The target was an ACT domain-containing protein from Candidatus Bathyarchaeota archaeon; ACT domains are small folds that often serve as regulatory modules. The sequence used may be one domain of a longer protein.

Target: MNYLSNTKIIRETVERNGKVFSAFYLEFRNACVLFLSEGADSLGTLSVSIPKRTGMGGLTASSILLGDRNIVAAKLLAERLSDIVGKVALVSVFTRTADDMEASRTFLELMKKVVAKKEEKE

The binder was a 63-residue minibinder built from three helices joined by short loops.

Starting binder: MSFGDKFEALIEDLKKRGPSREEAVEELAEFLYENLKKSFGGNPPITKEELREIFREILKDDQ

Predicted structure:
């Protein structure tokens, strides 16, 4: 086995208001990566977060690595994903026509679908 | 081929070839860098070396 032996890939899509949104999720041993995009798969603002498991909670643990659009959504989604999965999370957020509210709501829904699919070992 | 399809293909190819961790880091960073160039019109505000460091942490096998 090697450093990629436990890699997990999950894809999801939703359609909302005539727009298609997609998620492409990669889980590694020590980290996870989630690409969230409107339309064709494209990379946008990148954010990274660590879990809030330093025992205190409350403070933001995310940073924008690049990009200047959807910054709030990218940080919040990375923080939430990192907390749910318990690993470092790298999140990309790309939009074409969706505004921040529509994008945030829709990408959160996609992330929830990905997490649900990841946990379907029942 | 979509970005996700290409990324999945790269992951599967790396699993088959079994290169060293550092070689995998290089290929993953290069893949992401090239796709960021497309999204940002040629000059992403991140270096390839910064992406290598990110993937080094992602693929880290320590406990």
């Amino acid at each position: 086995m090697n450093y990629l032996s436990n890699t997990k890939i999950i894809r999801e899509t939703v359609e909302r208001n005539g727009k298609v949104f997609s998620a492409f999720y990669l889980e590694f041993r020590n980290a996870c990566v989630l690409f969230l995009s409107e339309g064709a798969d494209s990379l946008g603002t990148l954010s990274v977060s660590i879990p809030k498991r330093t025992g205190m909670g409350g403070l933001t643990a995310s940073s924008i690595l690049l990009g200047d659009r959807n910054i709030v959504a990218a940080k919040l989604l990375a923080e939430r994903l990192s907390d749910i999965v318990g690993k470092v999370a790298l999140v990309s957020v790309f939009t074409r026509t969706a505004d921040d509210m529509e994008a945030s709501r829709t990408f959160l829904e996609l992330m929830k679908k990905v997490v649900a699919k990841k946990e379907e070992k029942e | 081929m979509s970005f996700g399809d290409k990324f999945e293909a790269l992951i599967e190819d790396l699993k088959k070839r079994g290169p060293s961790r550092e070689e995998a880091v290089e290929e993953l960073a290069e893949f992401l860098y090239e796709n960021l160039k497309k999204s940002f019109g040629g000059n992403p505000p991140i270096t390839k070396e910064e992406l290598r460091e990110i993937f080094r942490e992602i693929l880290k096998d320590d406990q």

The structures and binding effects described here were all inferred by computation, not observed at the bench.

The site on the target was largely nonpolar. Its strands offered Ile9, Phe24, Leu26, Ala31, Val33, Phe35, Leu65, Leu66 and Val88, and the loops added Tyr3, Leu4, Phe28 and Leu43. Charge was sparse: Arg11 on a strand, and Arg29 and Asp41 in loops. In the starting model, helix 1 of the binder lay over the phenylalanine-rich strands, helix 2 reached Leu43 and Leu66, and helix 3 ended near Phe28. This starting binder was the first template. Each design below was compared with the template of the moment.

### Design 1: Ile11Phe and Ser39Lys

Two edits were made together. On helix 1 of the binder, Ile11 rested against the target's Phe28. On helix 2, the Ser39 side chain hydrogen-bonded to the backbone of the target's Leu43 and also touched that residue.

The pair came out far behind the template in the prediction, and the template stayed. No reliable pose was available, so the new contacts could not be read. Phenylalanine is bulkier than isoleucine and lysine adds a charge; either might have been poorly accommodated, but this design could not separate them.

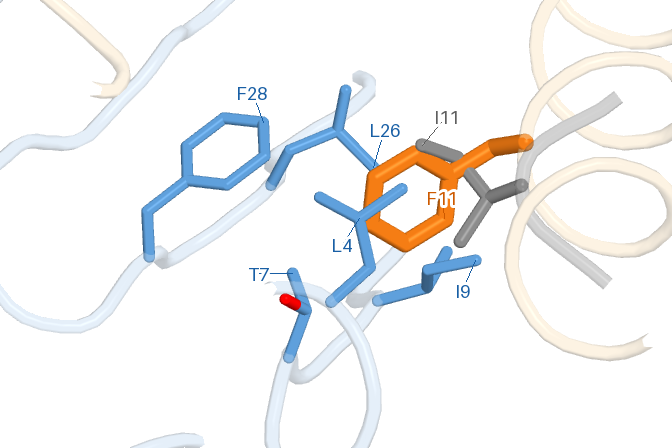
Close-up of Ile11Phe, with the old side chain in gray, the new one in orange and the target's Leu4, Thr7, Ile9, Leu26 and Phe28 in blue. Throughout, dashed lines are the polar contacts of just the one model drawn; the description keeps to bonds found in a majority of the models.

### Design 2: Ile11Phe

Here the binder's Ile11, which sat against the target's Phe28, was replaced alone, and Ser39 was kept.

The edit was predicted to be strongly deleterious, and the template did not change. The model again gave no dependable contacts. With Ser39 intact, the larger aromatic ring was enough by itself to produce a large predicted loss. The likely reason was size: the space that held isoleucine probably did not suit phenylalanine.

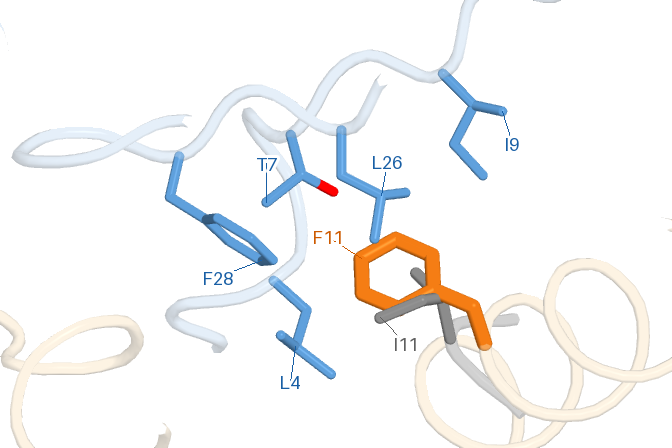
Close-up of Ile11Phe with the target's Leu4, Thr7, Ile9, Leu26 and Phe28.

### Design 3: Leu32Thr

Leu32, on helix 2 of the binder, touched the target's Phe35 and Leu43, both nonpolar. The edit put a smaller side chain with a hydroxyl in its place.

Predicted binding was reduced, and the template was kept. The pose was too uncertain to show what threonine touched. A plausible reason was polarity and size: threonine offers less nonpolar surface than leucine to a phenylalanine and a leucine.

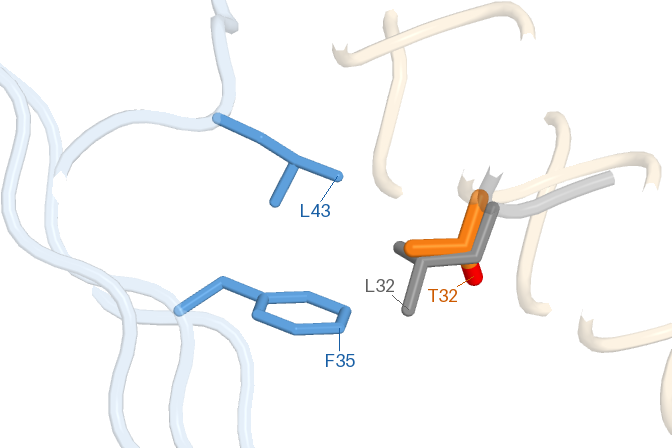
Close-up of Leu32Thr with the target's Phe35 and Leu43.

### Design 4: Gly4Thr and Pro19Val

Gly4, on helix 1 of the binder, made backbone hydrogen bonds to the target's Arg11 and Asp41. Pro19, in the loop before helix 2, made one through its backbone to the target's Tyr3.

Predicted binding was essentially unchanged, so the template stayed as it was. Thr4 kept the backbone bonds, added side-chain hydrogen bonds to Arg11 and Asp41, and touched Phe24. Val19 kept its bond to Tyr3, as expected for a contact made by the backbone. Elsewhere, Leu32 lost its contact with Phe35. The added bonds brought no predicted gain, and the contacts alone did not explain why.

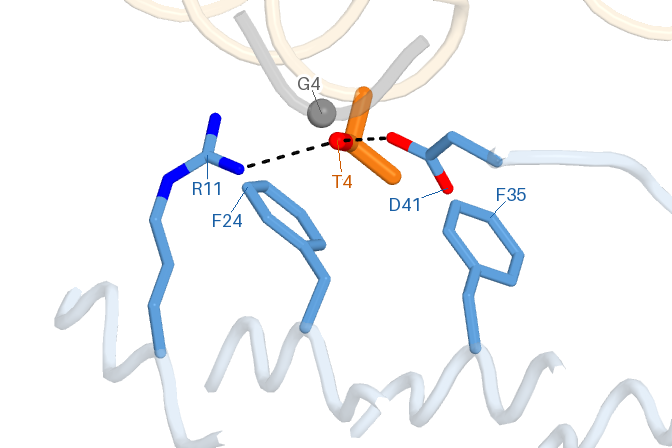
Close-up of Gly4Thr with the target's Arg11, Phe24, Phe35 and Asp41.

### Design 5: Ser39Lys and Asp62Gln

Ser39, on helix 2 of the binder, was bonded through its side chain to the backbone of the target's Leu43. Asp62, in the binder's C-terminal tail, only grazed the target's Asn30.

This design was expected to be a weaker binder than the template, which was retained. No trustworthy pose emerged for either new residue. Lysine is longer than serine and charged, which may have suited the surroundings of Leu43 poorly, but the loss could equally have come from the tail.

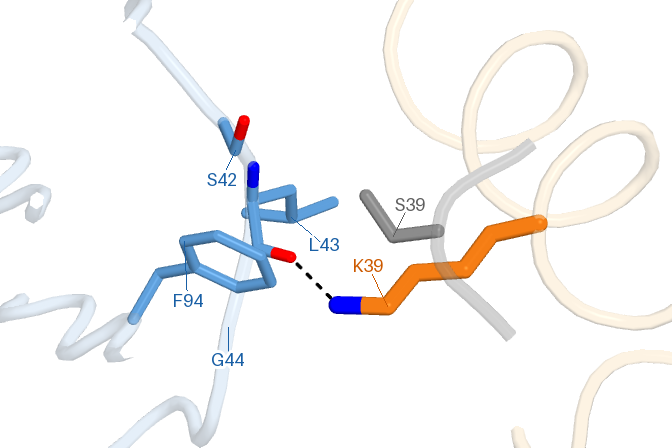
Close-up of Ser39Lys with the target's Ser42, Leu43, Gly44 and Phe94.

### Design 6: Phe7Glu and Phe40Tyr

Phe7, on helix 1 of the binder, was packed among the target's Phe24, Leu26 and Phe35. Phe40, on helix 2, lay against Leu66 and Gly67. The first edit introduced a negative charge, the second a hydroxyl on the ring.

The design fell far behind in the prediction, and the template stood. Its contacts could not be modelled with confidence. A charged glutamate facing three nonpolar side chains was the more obvious liability, though the share due to Tyr40 remained unknown.

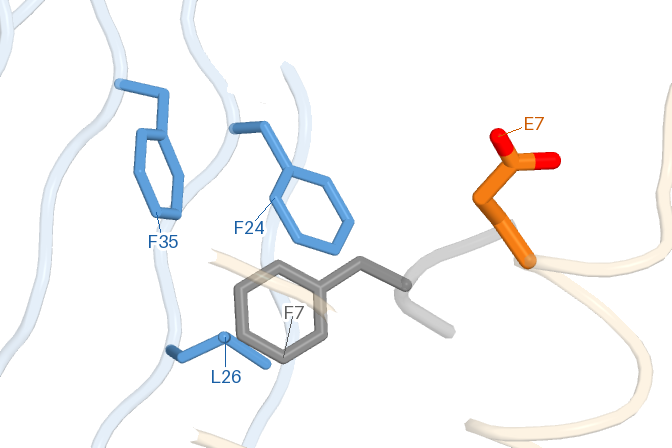
Close-up of Phe7Glu, the variant laid onto the earlier design's pose, with the target's Phe24, Leu26 and Phe35.

### Design 7: Ser2Lys and Asp61Gln

Ser2, near the binder's N-terminus, hydrogen-bonded to the target's Asp41. Asp61, in the C-terminal tail, formed a salt bridge with the target's Arg29.

The two edits together were predicted to be deleterious, and the template was not replaced. The new contacts were unresolved. Glutamine carries no charge, so it could not have kept the salt bridge with Arg29; this may have contributed, but the effect of Lys2 was not separated from it.

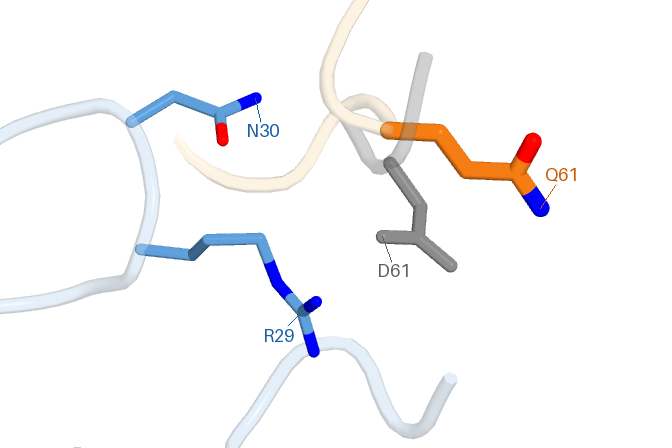
Close-up of Asp61Gln with the target's Arg29 and Asn30.

### Design 8: Asp62Gln

Only the binder's Asp62 changed here, the tail residue that had slight contact with the target's Asn30. The edit removed its negative charge and left the rest of the template intact.

It came out behind the template in the prediction, so Asp62 was kept. The model offered no confident view of Gln62. Such a slight contact hardly accounted for the loss, and its cause stayed open. The result did show that the tail edit in design 5 was unfavorable by itself in the prediction, leaving Ser39Lys unjudged.

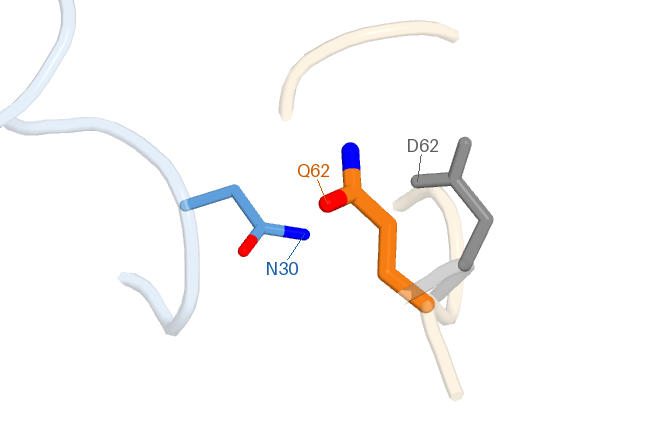
Close-up of Asp62Gln with the target's Asn30.

### Design 9: Gly4Ala and Ile46Met

Gly4, on helix 1 of the binder, held backbone hydrogen bonds to the target's Arg11 and Asp41. Ile46, in the loop between helices 2 and 3, sat against the target's Leu66.

The design was predicted to be a far stronger binder, and it became the new template. Ala4 kept both backbone bonds and added contact with Phe24; Met46 reached Leu65 as well as Leu66. A few contacts elsewhere were lost, including that of Leu32 with Leu43. Both edits added nonpolar contact, a likely benefit, but the credit could not yet be divided.

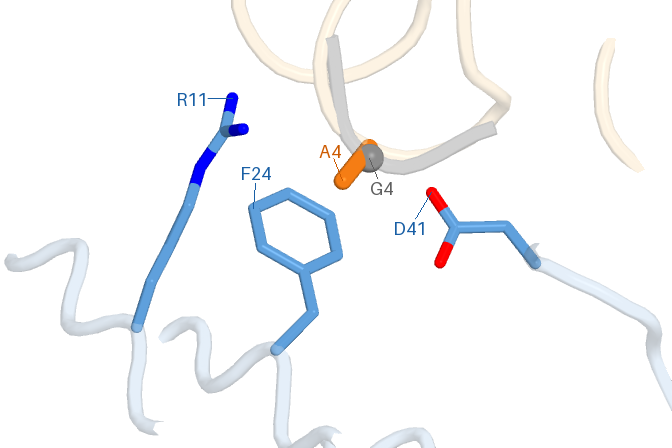
Close-up of Gly4Ala with the target's Arg11, Phe24 and Asp41.

### Design 10: Phe7Leu and Ile58His

In the template, which now carried Ala4 and Met46, the binder's Phe7 still packed among the target's Phe24, Leu26 and Phe35. Ile58, on helix 3, covered Phe28 and Ala31.

Predicted binding was greatly reduced, and the template was unchanged. No usable pose came with the prediction. Leucine lacks the aromatic ring of phenylalanine, and histidine is more polar than isoleucine, so both edits may have weakened nonpolar contact. Their separate effects were not known.

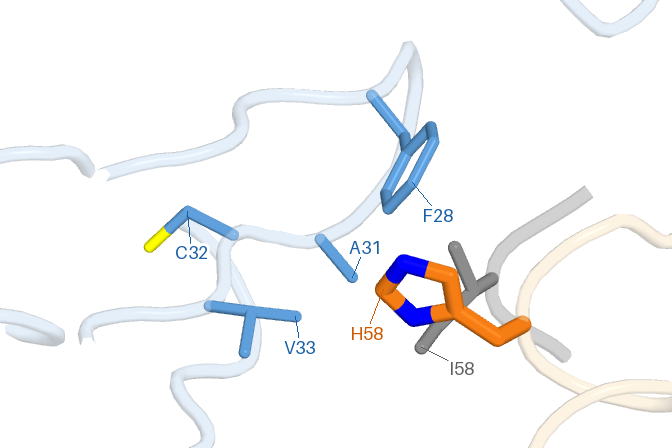
Close-up of Ile58His with the target's Phe28, Ala31, Cys32 and Val33.

### Design 11: Ile11Phe

This edit had been made on the starting binder and was now made on the newer template, where the binder's Ile11 touched the target's Leu26 as well as Phe28.

The design was again expected to be a much weaker binder, and Ile11 remained. The contacts of Phe11 were not settled here either. The same large predicted loss on two templates strengthened the inference that the bulkier ring suited this position badly.

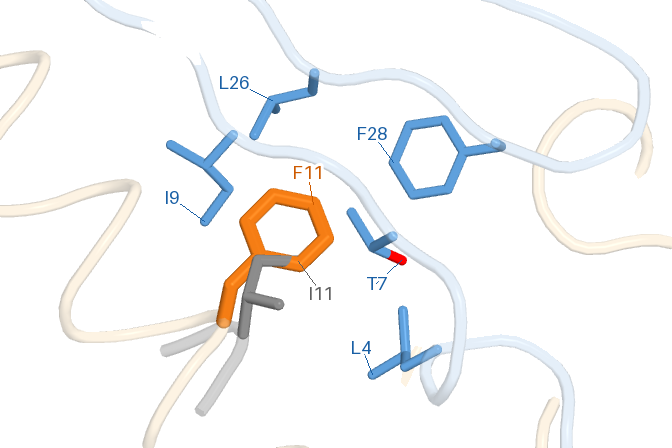
Close-up of Ile11Phe on the newer template with the target's Leu4, Thr7, Ile9, Leu26 and Phe28.

### Design 12: Ala4Thr

The binder's Ala4 made backbone hydrogen bonds to the target's Arg11 and Asp41 and rested its methyl group against Phe24. Threonine added bulk and a hydroxyl.

The edit was predicted to be deleterious, and Ala4 stayed in the template. Thr4 kept the backbone bond to Arg11, made side-chain bonds to Arg11 and Asp41, and touched Phe24, Phe35 and Asp41. Meanwhile Leu32 lost Phe35 and gained Leu43. Thr4 thus had more listed contacts but a worse prediction. One possible reason was that the polar hydroxyl cost more than its bonds returned.

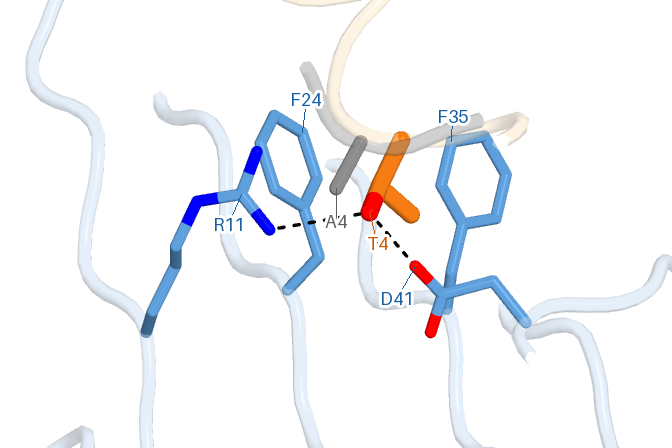
Close-up of Ala4Thr with the target's Arg11, Phe24, Phe35 and Asp41.

### Design 13: Glu8Asn

Glu8, on helix 1 of the binder, formed a salt bridge with the target's Arg11 and also touched Ile9. Asparagine is shorter and uncharged.

The design came out far behind in the prediction, and Glu8 was retained. The pose was not reliable enough to describe Asn8. The likely reason was charge: asparagine could not replace the salt bridge to Arg11.

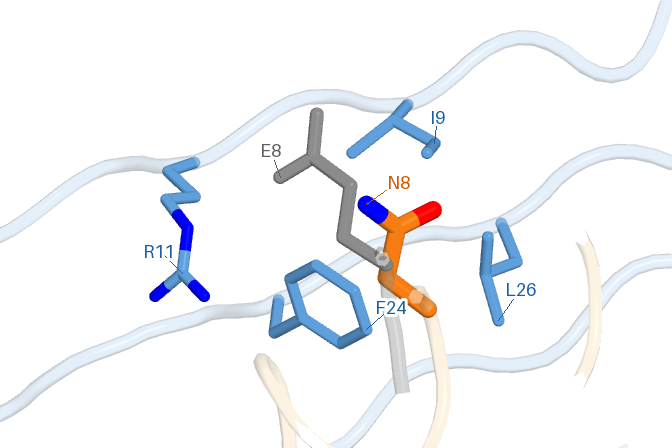
Close-up of Glu8Asn with the target's Ile9, Arg11, Phe24 and Leu26.

### Design 14: Ala4Ser and Leu32Met

Ala4 of the binder combined backbone bonds to the target's Arg11 and Asp41 with contact against Phe24. Leu32, on helix 2, touched Phe35.

Together the edits gave a weaker predicted binder, and the template was kept. Ser4 bonded to Arg11 and Asp41 through its side chain, kept a backbone bond to Asp41 and still touched Phe24. Met32 reached both Phe35 and Leu43, while Ser39 lost its packing against Leu43. The added polarity at position 4 may have been costly, but the part played by Met32 was not isolated.

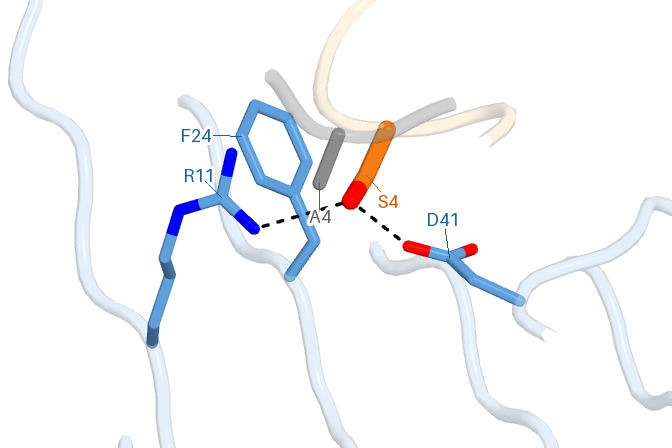
Close-up of Ala4Ser with the target's Arg11, Phe24 and Asp41.

### Design 15: Met46Ile

Met46, in the loop between helices 2 and 3 of the binder, lay against the target's Leu65 and Leu66. The edit restored the isoleucine of the starting binder and kept Ala4.

The design came out ahead in the prediction and became the template. Ile46 touched Leu66 but not Leu65, so the contact list did not explain the gain. The comparison did settle design 9: the template now differed from the starting binder only by Gly4Ala, so the predicted gain over the start belonged to Ala4, not Met46.

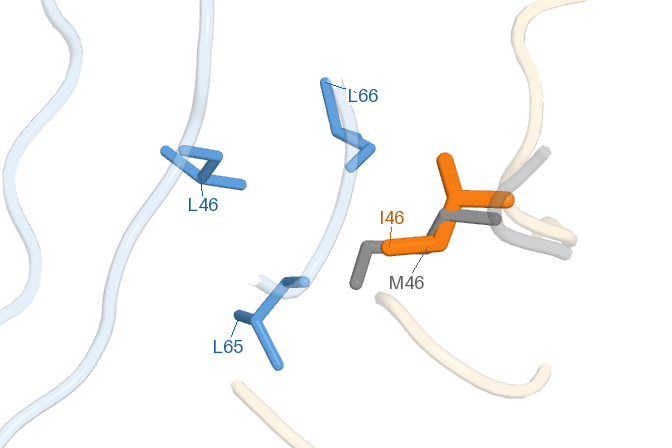
Close-up of Met46Ile with the target's Leu46, Leu65 and Leu66.

### Design 16: Ala4Ser and Leu14Ile

In this template the binder's Ala4 made a backbone hydrogen bond to the target's Arg11 and touched Phe24. Leu14, farther along helix 1, sat against Leu4.

The pair was predicted to be deleterious, and the template held. Ser4 kept the earlier contacts and added side-chain bonds to Arg11 and Asp41; Ile14 still touched Leu4. Nearby, Phe3 lost Phe24 and Asp41. The hydroxyl at position 4 may again have cost more than it gave, though Ile14 could have shared in the loss.

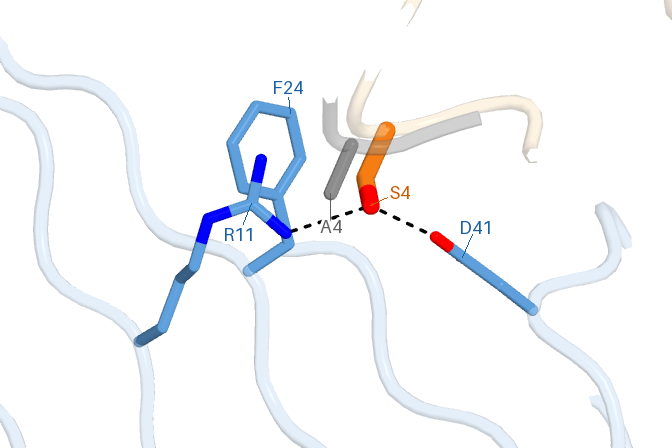
Close-up of Ala4Ser on the later template with the target's Arg11, Phe24 and Asp41.

### Design 17: Glu50Arg and Glu57Met

Both edits lay on helix 3 of the binder. Glu50 had no steady contact with the target, and Glu57 only brushed Asn30. One edit reversed a charge; the other replaced a charge with a nonpolar side chain.

Predicted binding was improved, and this design became the template. Met57 packed against the target's Val88, while Arg50 came only lightly near Leu65. Nonpolar contact between Met57 and Val88 was a sensible partial explanation, but the edits were not tested apart.

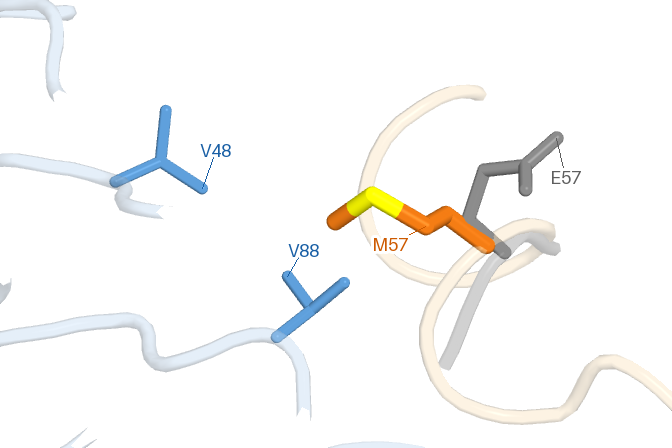
Close-up of Glu57Met with the target's Val48 and Val88.

### Design 18: Phe3Tyr and Ile11Val

Phe3, at the start of helix 1 of the binder, touched the target's Phe24, Phe35, Asp41 and Leu43. Ile11 sat against Phe28.

The design was expected to be a weaker binder, and the template stayed. Tyr3 hydrogen-bonded to Ser37, paired backbone to backbone with Ala40 and touched several neighbors, but it lost Phe24. Val11 touched Leu26 instead of Phe28. Valine's smaller size may have reduced useful contact, but the effect of Tyr3 was not separated.

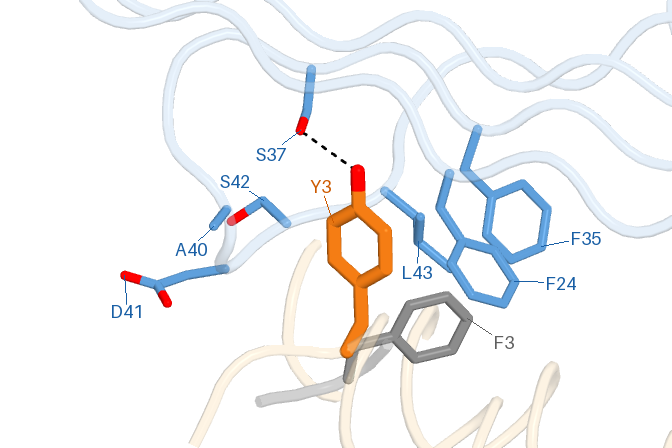
Close-up of Phe3Tyr with the target's Phe24, Phe35, Ser37, Ala40, Asp41, Ser42 and Leu43.

### Design 19: Arg21Glu

Arg21, on helix 2 of the binder, packed against the target's Tyr3. The edit reversed its charge.

It was predicted to be neutral, and Arg21 stayed in the template. Glu21 still packed against Tyr3, and Met57 gained a backbone hydrogen bond to Asn30. Tyr3 is uncharged, which may be why either charge was tolerated beside it.

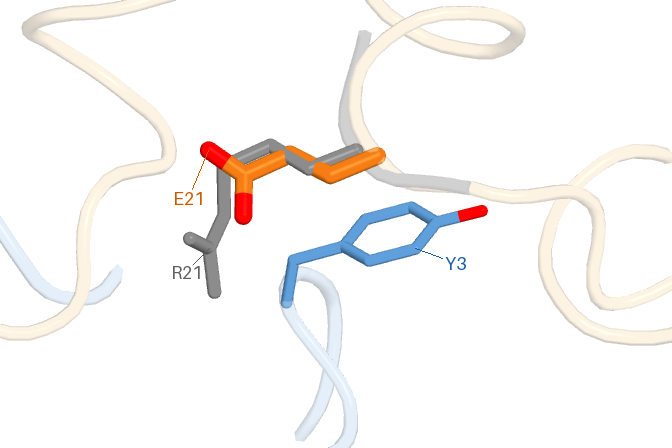
Close-up of Arg21Glu with the target's Tyr3.

### The best design and what the target favored

The best design overall was design 17. It differed from the starting binder by Gly4Ala, Glu50Arg and Glu57Met, and was predicted to bind far better.

Final binder: MSFADKFEALIEDLKKRGPSREEAVEELAEFLYENLKKSFGGNPPITKERLREIFRMILKDDQ

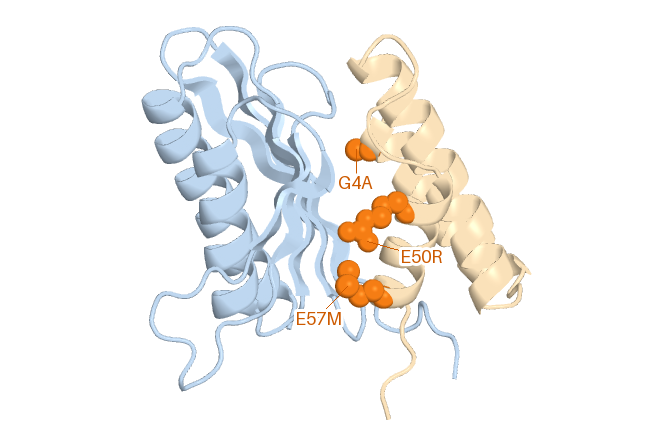
The whole final complex, with the target in pale blue, the binder in pale orange and the side chains that differ from the start as orange spheres.

The predictions favored a nonpolar helix 1 over the target's phenylalanine-rich strands, with a few well-placed polar contacts. Position 4 favored alanine: small, nonpolar and in touch with Phe24. Threonine alone was worse than alanine there, and serine appeared only in weaker pairs, even though both gained hydrogen bonds. Position 8 favored glutamate, matched to Arg11. Position 11 favored isoleucine; phenylalanine was much worse each time, while valine was tested only alongside Phe3Tyr.

Phe7 filled the pocket formed by Phe24, Leu26 and Phe35. Its replacements fared badly, but always with a second edit present, so the case for an aromatic side chain there was strong in chemistry and incomplete in evidence. On helix 2, position 32 favored leucine over threonine against Phe35. In the following loop, position 46 favored isoleucine over methionine. On helix 3, a nonpolar residue at position 57 was promising beside Val88, though its gain was shared with Arg50.

Some positions asked for less. Position 21 accepted either charge beside Tyr3. Asp62 was favored over glutamine despite its slight contact, for reasons the model did not reveal. Ser39 and Asp61 made plausible polar contacts in the starting model, but their edits were never judged alone.

For a new binder, the predictions favor nonpolar side chains of fitting size against the phenylalanines and leucines, and an acid opposite Arg11. They advise against oversized rings at position 11, loss of charge at position 8, and extra hydroxyls at position 4. A longer list of contacts did not by itself mean a better predicted binder.